The target is chemotaxis protein CheY.

Target sequence: MRVLIADDDVDLRNLITIAIEKAGHEVVAAVGDGISAWEALKAEQIDLAVLDITMPGMTGVELVTRLRSDDDLREQRVLMITANVHAGVAEALHSAGVDSLITKPFKVRELVELIRDIAGVNL

Starting binder sequence: MEELLRRNRELAKKDPIARMFLEVYEDLVREAEEEGMSDEEYREIRARLLSIYIRILEKHRRAAQ

In silico complex, binder last:
């Protein structure tokens, strides 16, 4: 899959980029803020957007809301990374159109397996 | 890299990013041993991981001051 990563933690972003590439996917863009993530989604064909919920500029929730209102990007697949797992938060994220969640702190293996499962649905 | 791993294990007890680094590094070593990863590919990925690790150490050094 062609993957976008958006997370303002440089070390997390770099570590998961390595892991996703080793799993056989292409990281098309790895960015540190929501505005850059939006620009990449408009400029590139992205199969999966891996988005941190909190980012400078535009939050992950704001970005998903914008995606779902865009004629071209309405169907964009989104995996959200969050530190907050309250039942109300998870429900709100799914209502906003987030397809999958993973919570911090996570094992890299958990992320890679989830991405593989998402890719299997597209085959 | 063995000295880096020993120091990282102590950091990984407290820092999720240091724990994630250890996970990625151990997976790299396993793949290189079991699947015959090219020396060039191994060295490139290892260099990327070392750069991340140096940043992790620097963050903890600053926090200790």
């Amino acid at each position: 899959m062609r993957v976008l990563i958006a997370d303002d933690d440089v070390d997390l972003r770099n570590l998961i980029t390595i892991a996703i590439e080793k799993a056989g996917h292409e990281v098309v863009a790895a960015v540190g803020d929501g505005i850059s993530a939006w620009e990449a989604l408009k400029a590139e064909q992205i199969d999966l957007a891996v988005l941190d919920i909190t980012m400078p500029g535009m939050t992950g929730v704001e970005l998903v809301t914008r995606l779902r209102s865009d004629d071209d990007l309405r169907e964009q697949r989104v995996l959200m990374i969050t530190a907050n797992v309250h039942a109300g938060v998870a429900e709100a994220l799914h209502s906003a159109g987030v397809d999958s969640l993973i919570t911090k702190p996570f094992k890299v293996r958990e992320l890679v397996e989830l991405i593989r499962d998402i890719a299997g649905v597209n085959l | 890299m063995e000295e880096l791993l020993r120091r990282n294990r102590e950091l990984a007890k407290k820092d999720p990013i240091a724990r994630m680094f250890l996970e990625v590094y151990e997976d790299l070593v396993r793949e290189a041993e079991e699947e015959g990863m090219s020396d060039e590919e191994y060295r490139e990925i290892r260099a990327r991981l070392l750069s991340i690790y140096i940043r992790i150490l620097e963050k903890h050094r600053r926090a200790a001051q």

Every structure and every effect on binding described here is computed rather than measured.

## Mutant 1

The binder replacement p.Glu23Arg is predicted to destabilize the complex greatly relative to the starting design, which remains the parent (the best design so far). Glu23, in binder helix 2, lies against target Lys107 and Val108 and hydrogen-bonds to the backbone of target Val108 and Arg109. The mutant has no reliable bound structure, plausibly because arginine cannot accept those bonds and brings positive charge to a basic patch.

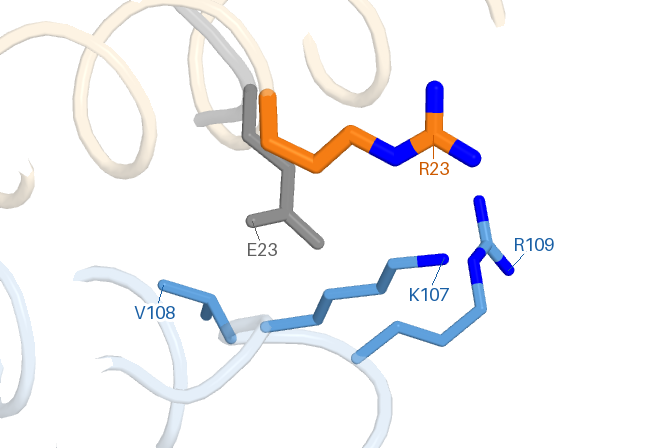
Binder p.Glu23Arg, with the old side chain in gray, the new one in orange, and target Lys107, Val108 and Arg109 in blue. In every panel, a dashed line is a polar contact in that particular model; the text counts only contacts that most of the models share.

## Mutant 2

Together, p.Phe21Leu + p.Glu41Arg are expected to help, and this mutant becomes the parent. Leucine preserves the helix 2 contact with target Leu15. In helix 3, Arg41 hydrogen-bonds to the backbone of target Lys22, whereas glutamate has no stable partner. Binder Ile17 gains target Asp11, while binder Met20 loses target Leu15 and binder Ile52 loses target Asp11. The new bond may contribute, but neither replacement is tested alone.

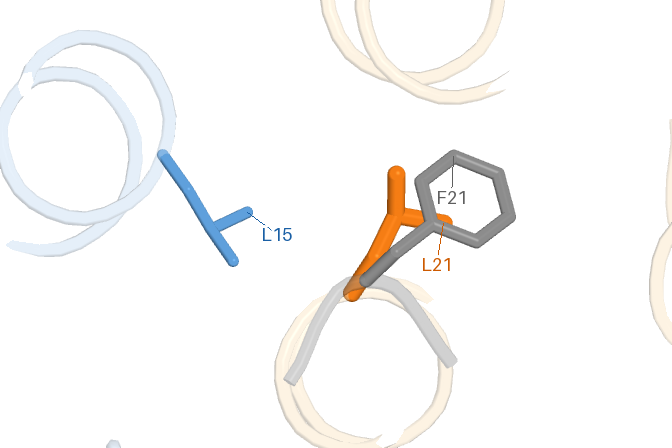
Binder p.Phe21Leu beside target Leu15.

## Mutant 3

The p.Asp27Glu + p.Ile52Thr mutant is expected to be a weaker binder than the parent. Either acid at position 27 forms a salt bridge with target Arg109. In helix 3, the smaller, more polar Thr52 retains target Leu15 but loses target Asn14. Poorer packing there is a possible cause, although binder Arg55 gains contact with target Val10.

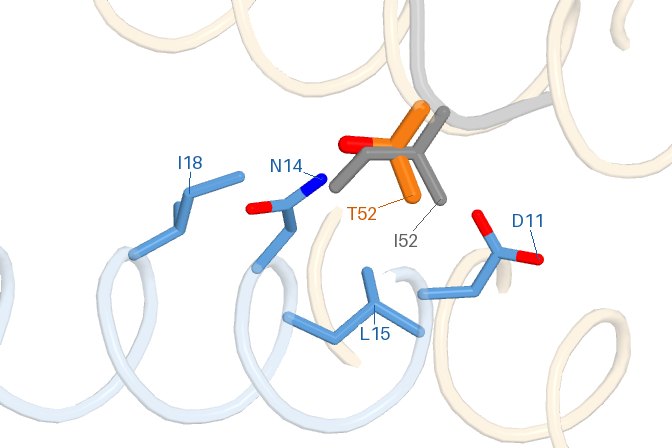
Binder p.Ile52Thr with target Asp11, Asn14, Leu15 and Ile18.

## Mutant 4

Combining p.Met20Phe + p.Arg41Glu is predicted to destabilize the complex. Phe20 keeps methionine's contacts with target Leu12, Phe106 and Val108 and adds target Leu15 and Ile16, while binder Ile52 regains target Asp11. However, binder residues 41 and 23 lose their bonds to the backbone of target Lys22 and Arg109, respectively. These losses may outweigh the extra packing.

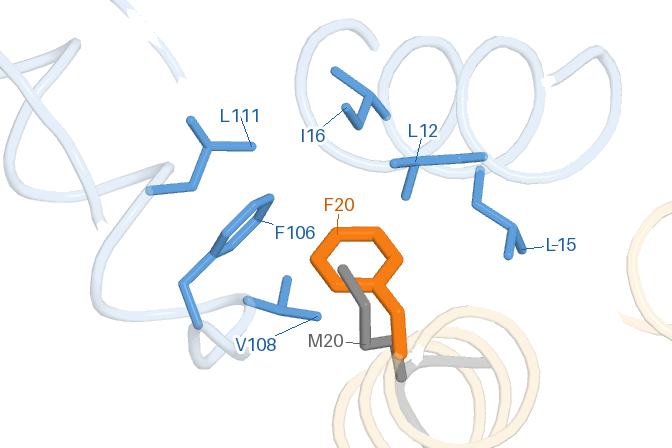
Binder p.Met20Phe among target Leu12, Leu15, Ile16, Phe106 and Val108.

## Mutant 5

With p.Glu26Arg, predicted binding is essentially unchanged, and the parent is retained. Neither side chain at this helix 2 position engages the target consistently, which probably explains why charge reversal is tolerated.

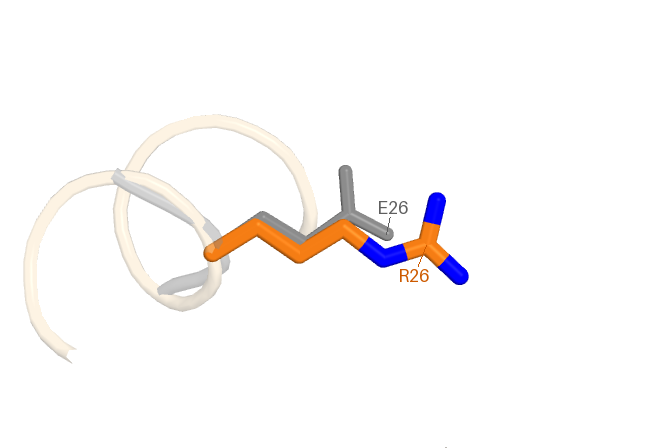
Binder p.Glu26Arg, with no target residue close enough to draw.

## Mutant 6

The pair p.Ile17Tyr + p.Leu28Gln is expected to hurt severely. In the parent's helix 2, Ile17 rests on target Asp11 and Leu12, and Leu28 on target Lys22. The mutant cannot be placed on CheY with confidence. Crowding by tyrosine or loss of leucine's nonpolar surface could be responsible.

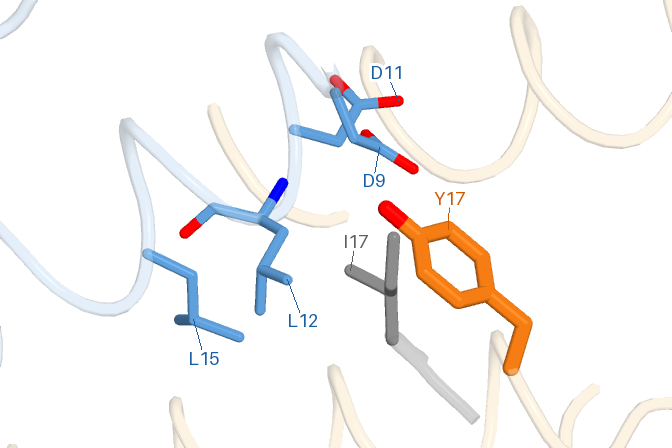
Binder p.Ile17Tyr laid onto the parent's pose, near target Asp9, Asp11, Leu12 and Leu15.

## Mutant 7

The replacements p.Leu4Glu + p.Lys14Met are predicted to be neutral and are not kept. Binder positions 4, in helix 1, and 14, in a loop, lack persistent target contacts before and after.

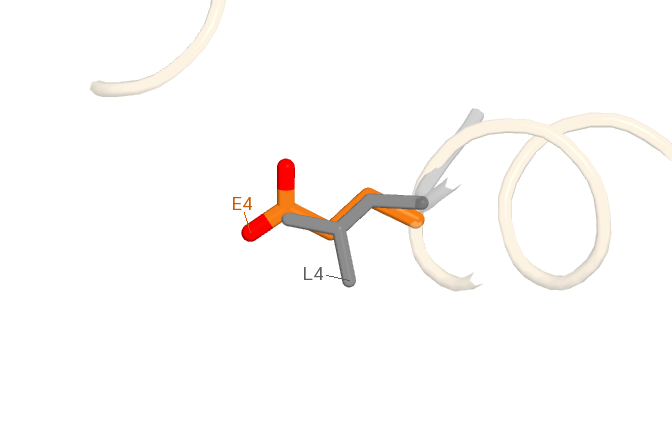
Binder p.Leu4Glu, with no target residue nearby.

## Mutant 8

Introducing p.Ala12Pro is predicted to stabilize the complex, and the replacement is carried forward. Neither residue at this loop position contacts CheY steadily, although binder Ile52 regains target Asp11. Proline may stiffen the loop ahead of helix 2, but the contacts offer no direct explanation.

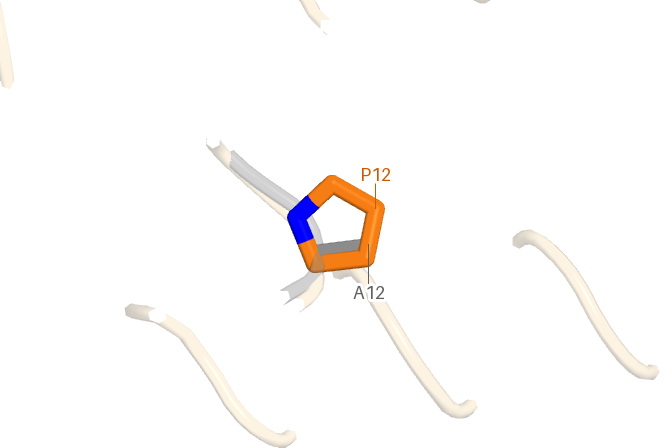
Binder p.Ala12Pro, with no target residue in range.

## Mutant 9

No appreciable change is expected from p.Glu26Arg + p.Tyr42Phe, so the parent stands. These positions, in binder helices 2 and 3, have no lasting target partner in either design.

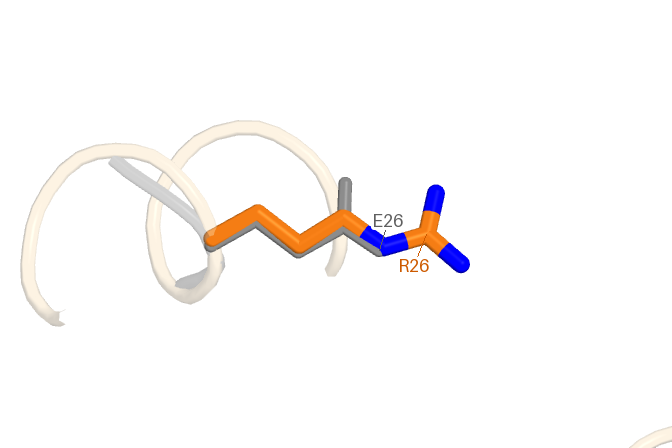
Binder p.Glu26Arg, with no target residue near enough to show.

## Mutant 10

The replacement p.Glu23Met is expected to hurt. Methionine still touches target Lys107, but loses glutamate's packing against target Val108 and its bonds to the backbone of target Val108 and Arg109. As with arginine, the result suggests that this loop edge needs a good hydrogen-bond acceptor.

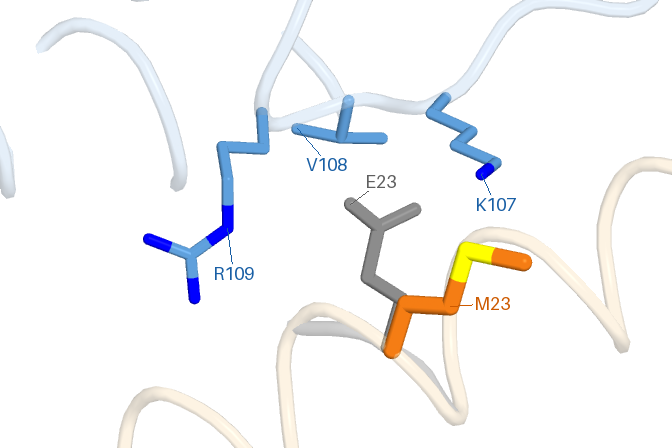
Binder p.Glu23Met with target Lys107, Val108 and Arg109.

## Mutant 11

Alone, p.Tyr42Phe leaves predicted stability about the same and is not adopted. Neither ring makes a regular target contact, so the hydroxyl appears dispensable.

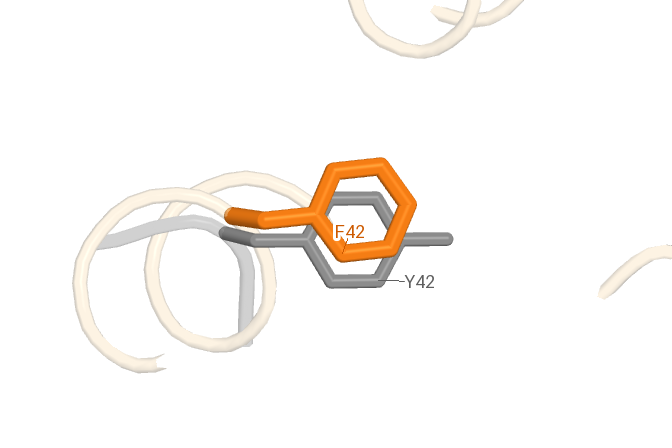
Binder p.Tyr42Phe, with no target residue close by.

## Mutant 12

The p.Pro16Asp + p.Met20Gln mutant is expected to be a stronger binder and becomes the parent. In helix 2, Asp16 sits against target Pro105, which proline only grazes. Gln20 keeps target Val108 but trades methionine's packing against target Leu12 and Phe106 for a hydrogen bond to the Phe106 backbone. Satisfying that backbone may matter more than nonpolar bulk, although the two replacements' effects cannot be separated.

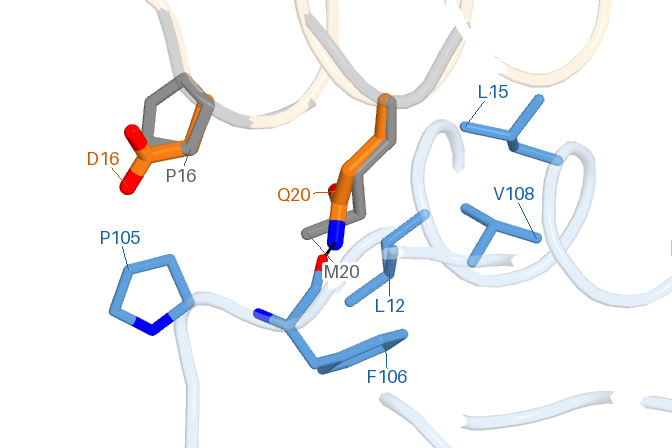
Binder p.Pro16Asp + p.Met20Gln with target Leu12, Leu15, Pro105, Phe106 and Val108.

## Mutant 13

For p.Glu31Trp + p.Arg48Lys, the prediction is a much less stable complex. In the parent, binder Glu31 pairs with target Lys22, while binder Arg48 pairs with target Glu21 and lies on target Ile18. The mutant yields no dependable binding arrangement. Tryptophan removes a complementary charge and lysine has less reach than arginine, so both salt bridges may suffer.

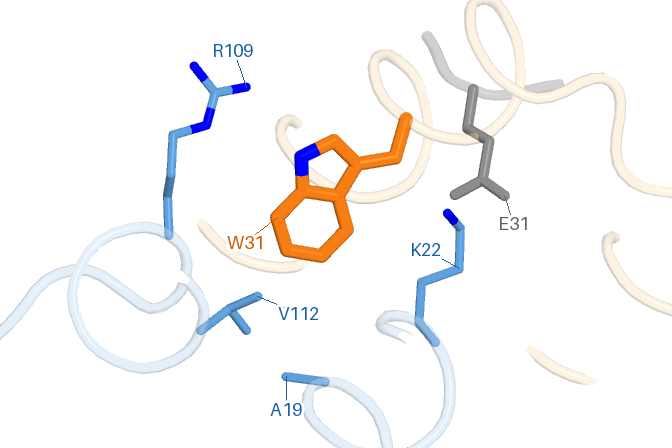
Binder p.Glu31Trp with target Ala19, Lys22, Arg109 and Val112.

## Mutant 14

On its own, p.Glu31Gln is predicted to destabilize the complex. The salt bridge to target Lys22 becomes a hydrogen bond, and binder Asp27 loses its salt bridge to target Arg109. Because glutamine and glutamate are similar in size, the negative charge seems to be what matters.

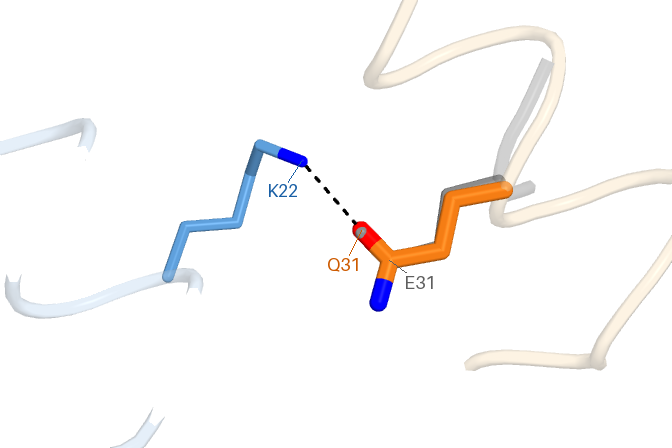
Binder p.Glu31Gln beside target Lys22.

## Mutant 15

With p.Val24Phe + p.Ile52Phe, the design is expected to be a far weaker binder. Val24 contacts target Leu15 and Val108; its replacement leaves Leu15 and extends to target Ile18, Ala19 and Lys22. Phe52 keeps isoleucine's partners, target Asp11, Asn14 and Leu15. Binder Gln20 and Glu23 lose their packing against target Val108, and Glu23 loses its bond to target Arg109, suggesting that the added bulk displaces helix 2.

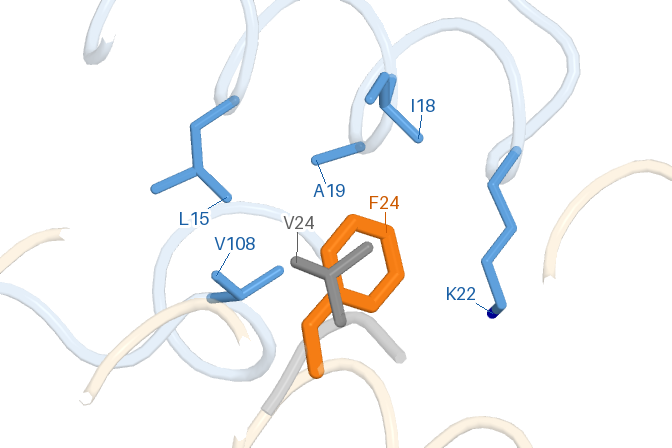
Binder p.Val24Phe among target Leu15, Ile18, Ala19, Lys22 and Val108.

## Mutant 16

The combination p.Glu31Asn + p.Leu49Ile is expected to hurt. Short, neutral Asn31 no longer engages target Lys22, and Ile49 in helix 3 only brushes target Ile18, against which leucine packs. Binder Ile17 and Gln20 gain target Leu15, and Gln20 shifts from target Val108 to Lys107. Binder Glu23 loses target Lys107 and its bond to the target Val108 backbone. The missing charge probably contributes, as with glutamine at position 31.

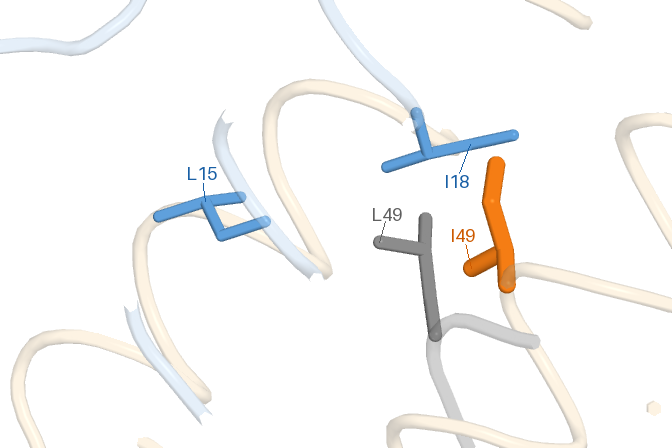
Binder p.Leu49Ile with target Leu15 and Ile18.

## Mutant 17

Jointly, p.Leu21Tyr + p.Arg30Tyr are predicted to destabilize the complex strongly. Tyr21 still meets target Leu15, and Tyr30 removes a positive charge near target Arg109 without gaining a partner. Binder Ile52 and Ile56 both lose target Asp11. A larger, polar ring at position 21 might disturb helix packing, but the contacts do not fully explain so large an effect.

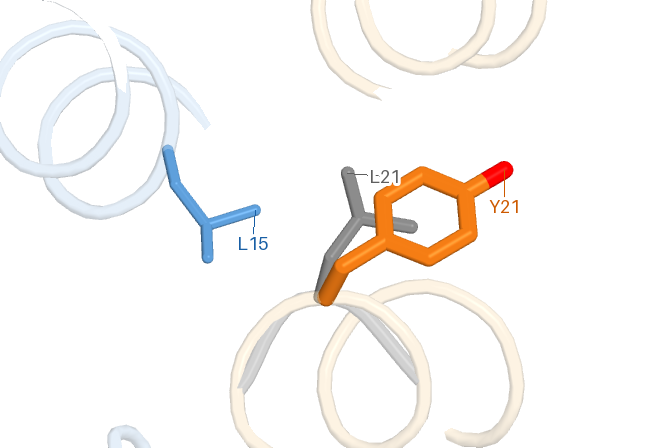
Binder p.Leu21Tyr beside target Leu15.

## Final design and target preferences

Mutant 12 is the best design overall, carrying p.Ala12Pro + p.Pro16Asp + p.Met20Gln + p.Phe21Leu + p.Glu41Arg. It is expected to be a much stronger binder than the starting design, and its interface is modelled with confidence.

Final binder sequence: MEELLRRNRELPKKDDIARQLLEVYEDLVREAEEEGMSDERYREIRARLLSIYIRILEKHRRAAQ

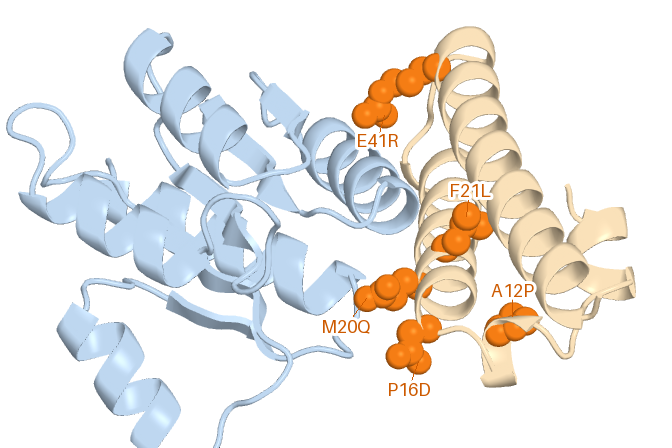
The final complex, with CheY in pale blue, the binder in pale orange, and side chains that differ from the start as orange spheres.

The predictions favor polar partners for the target backbone from Phe106 to Arg109, supplied by binder Glu23 and Gln20, with binder Asp16 against target Pro105. They also favor aliphatic side chains at binder positions 17, 21, 24, 49 and 52, covering target Leu12, Leu15, Ile18 and Val108.

Complementary charges surround this patch. Binder Glu31 faces target Lys22, whose backbone bonds to binder Arg41. Binder Asp27 and Arg48 pair with target Arg109 and Glu21, respectively, and binder Arg55 and Lys59 with target Asp11. Single replacements support binder Glu23, Glu31 and the loop residue Pro12; the other preferences rest on paired replacements or modelled contacts alone.

The predictions disfavor removing the acid at binder position 23 or 31. Every mutant that introduces an aromatic ring at position 17, 20, 21, 24, 31 or 52 also fares worse, though always with a second replacement present. The changes tried at binder positions 4, 14, 26 and 42 make little predicted difference.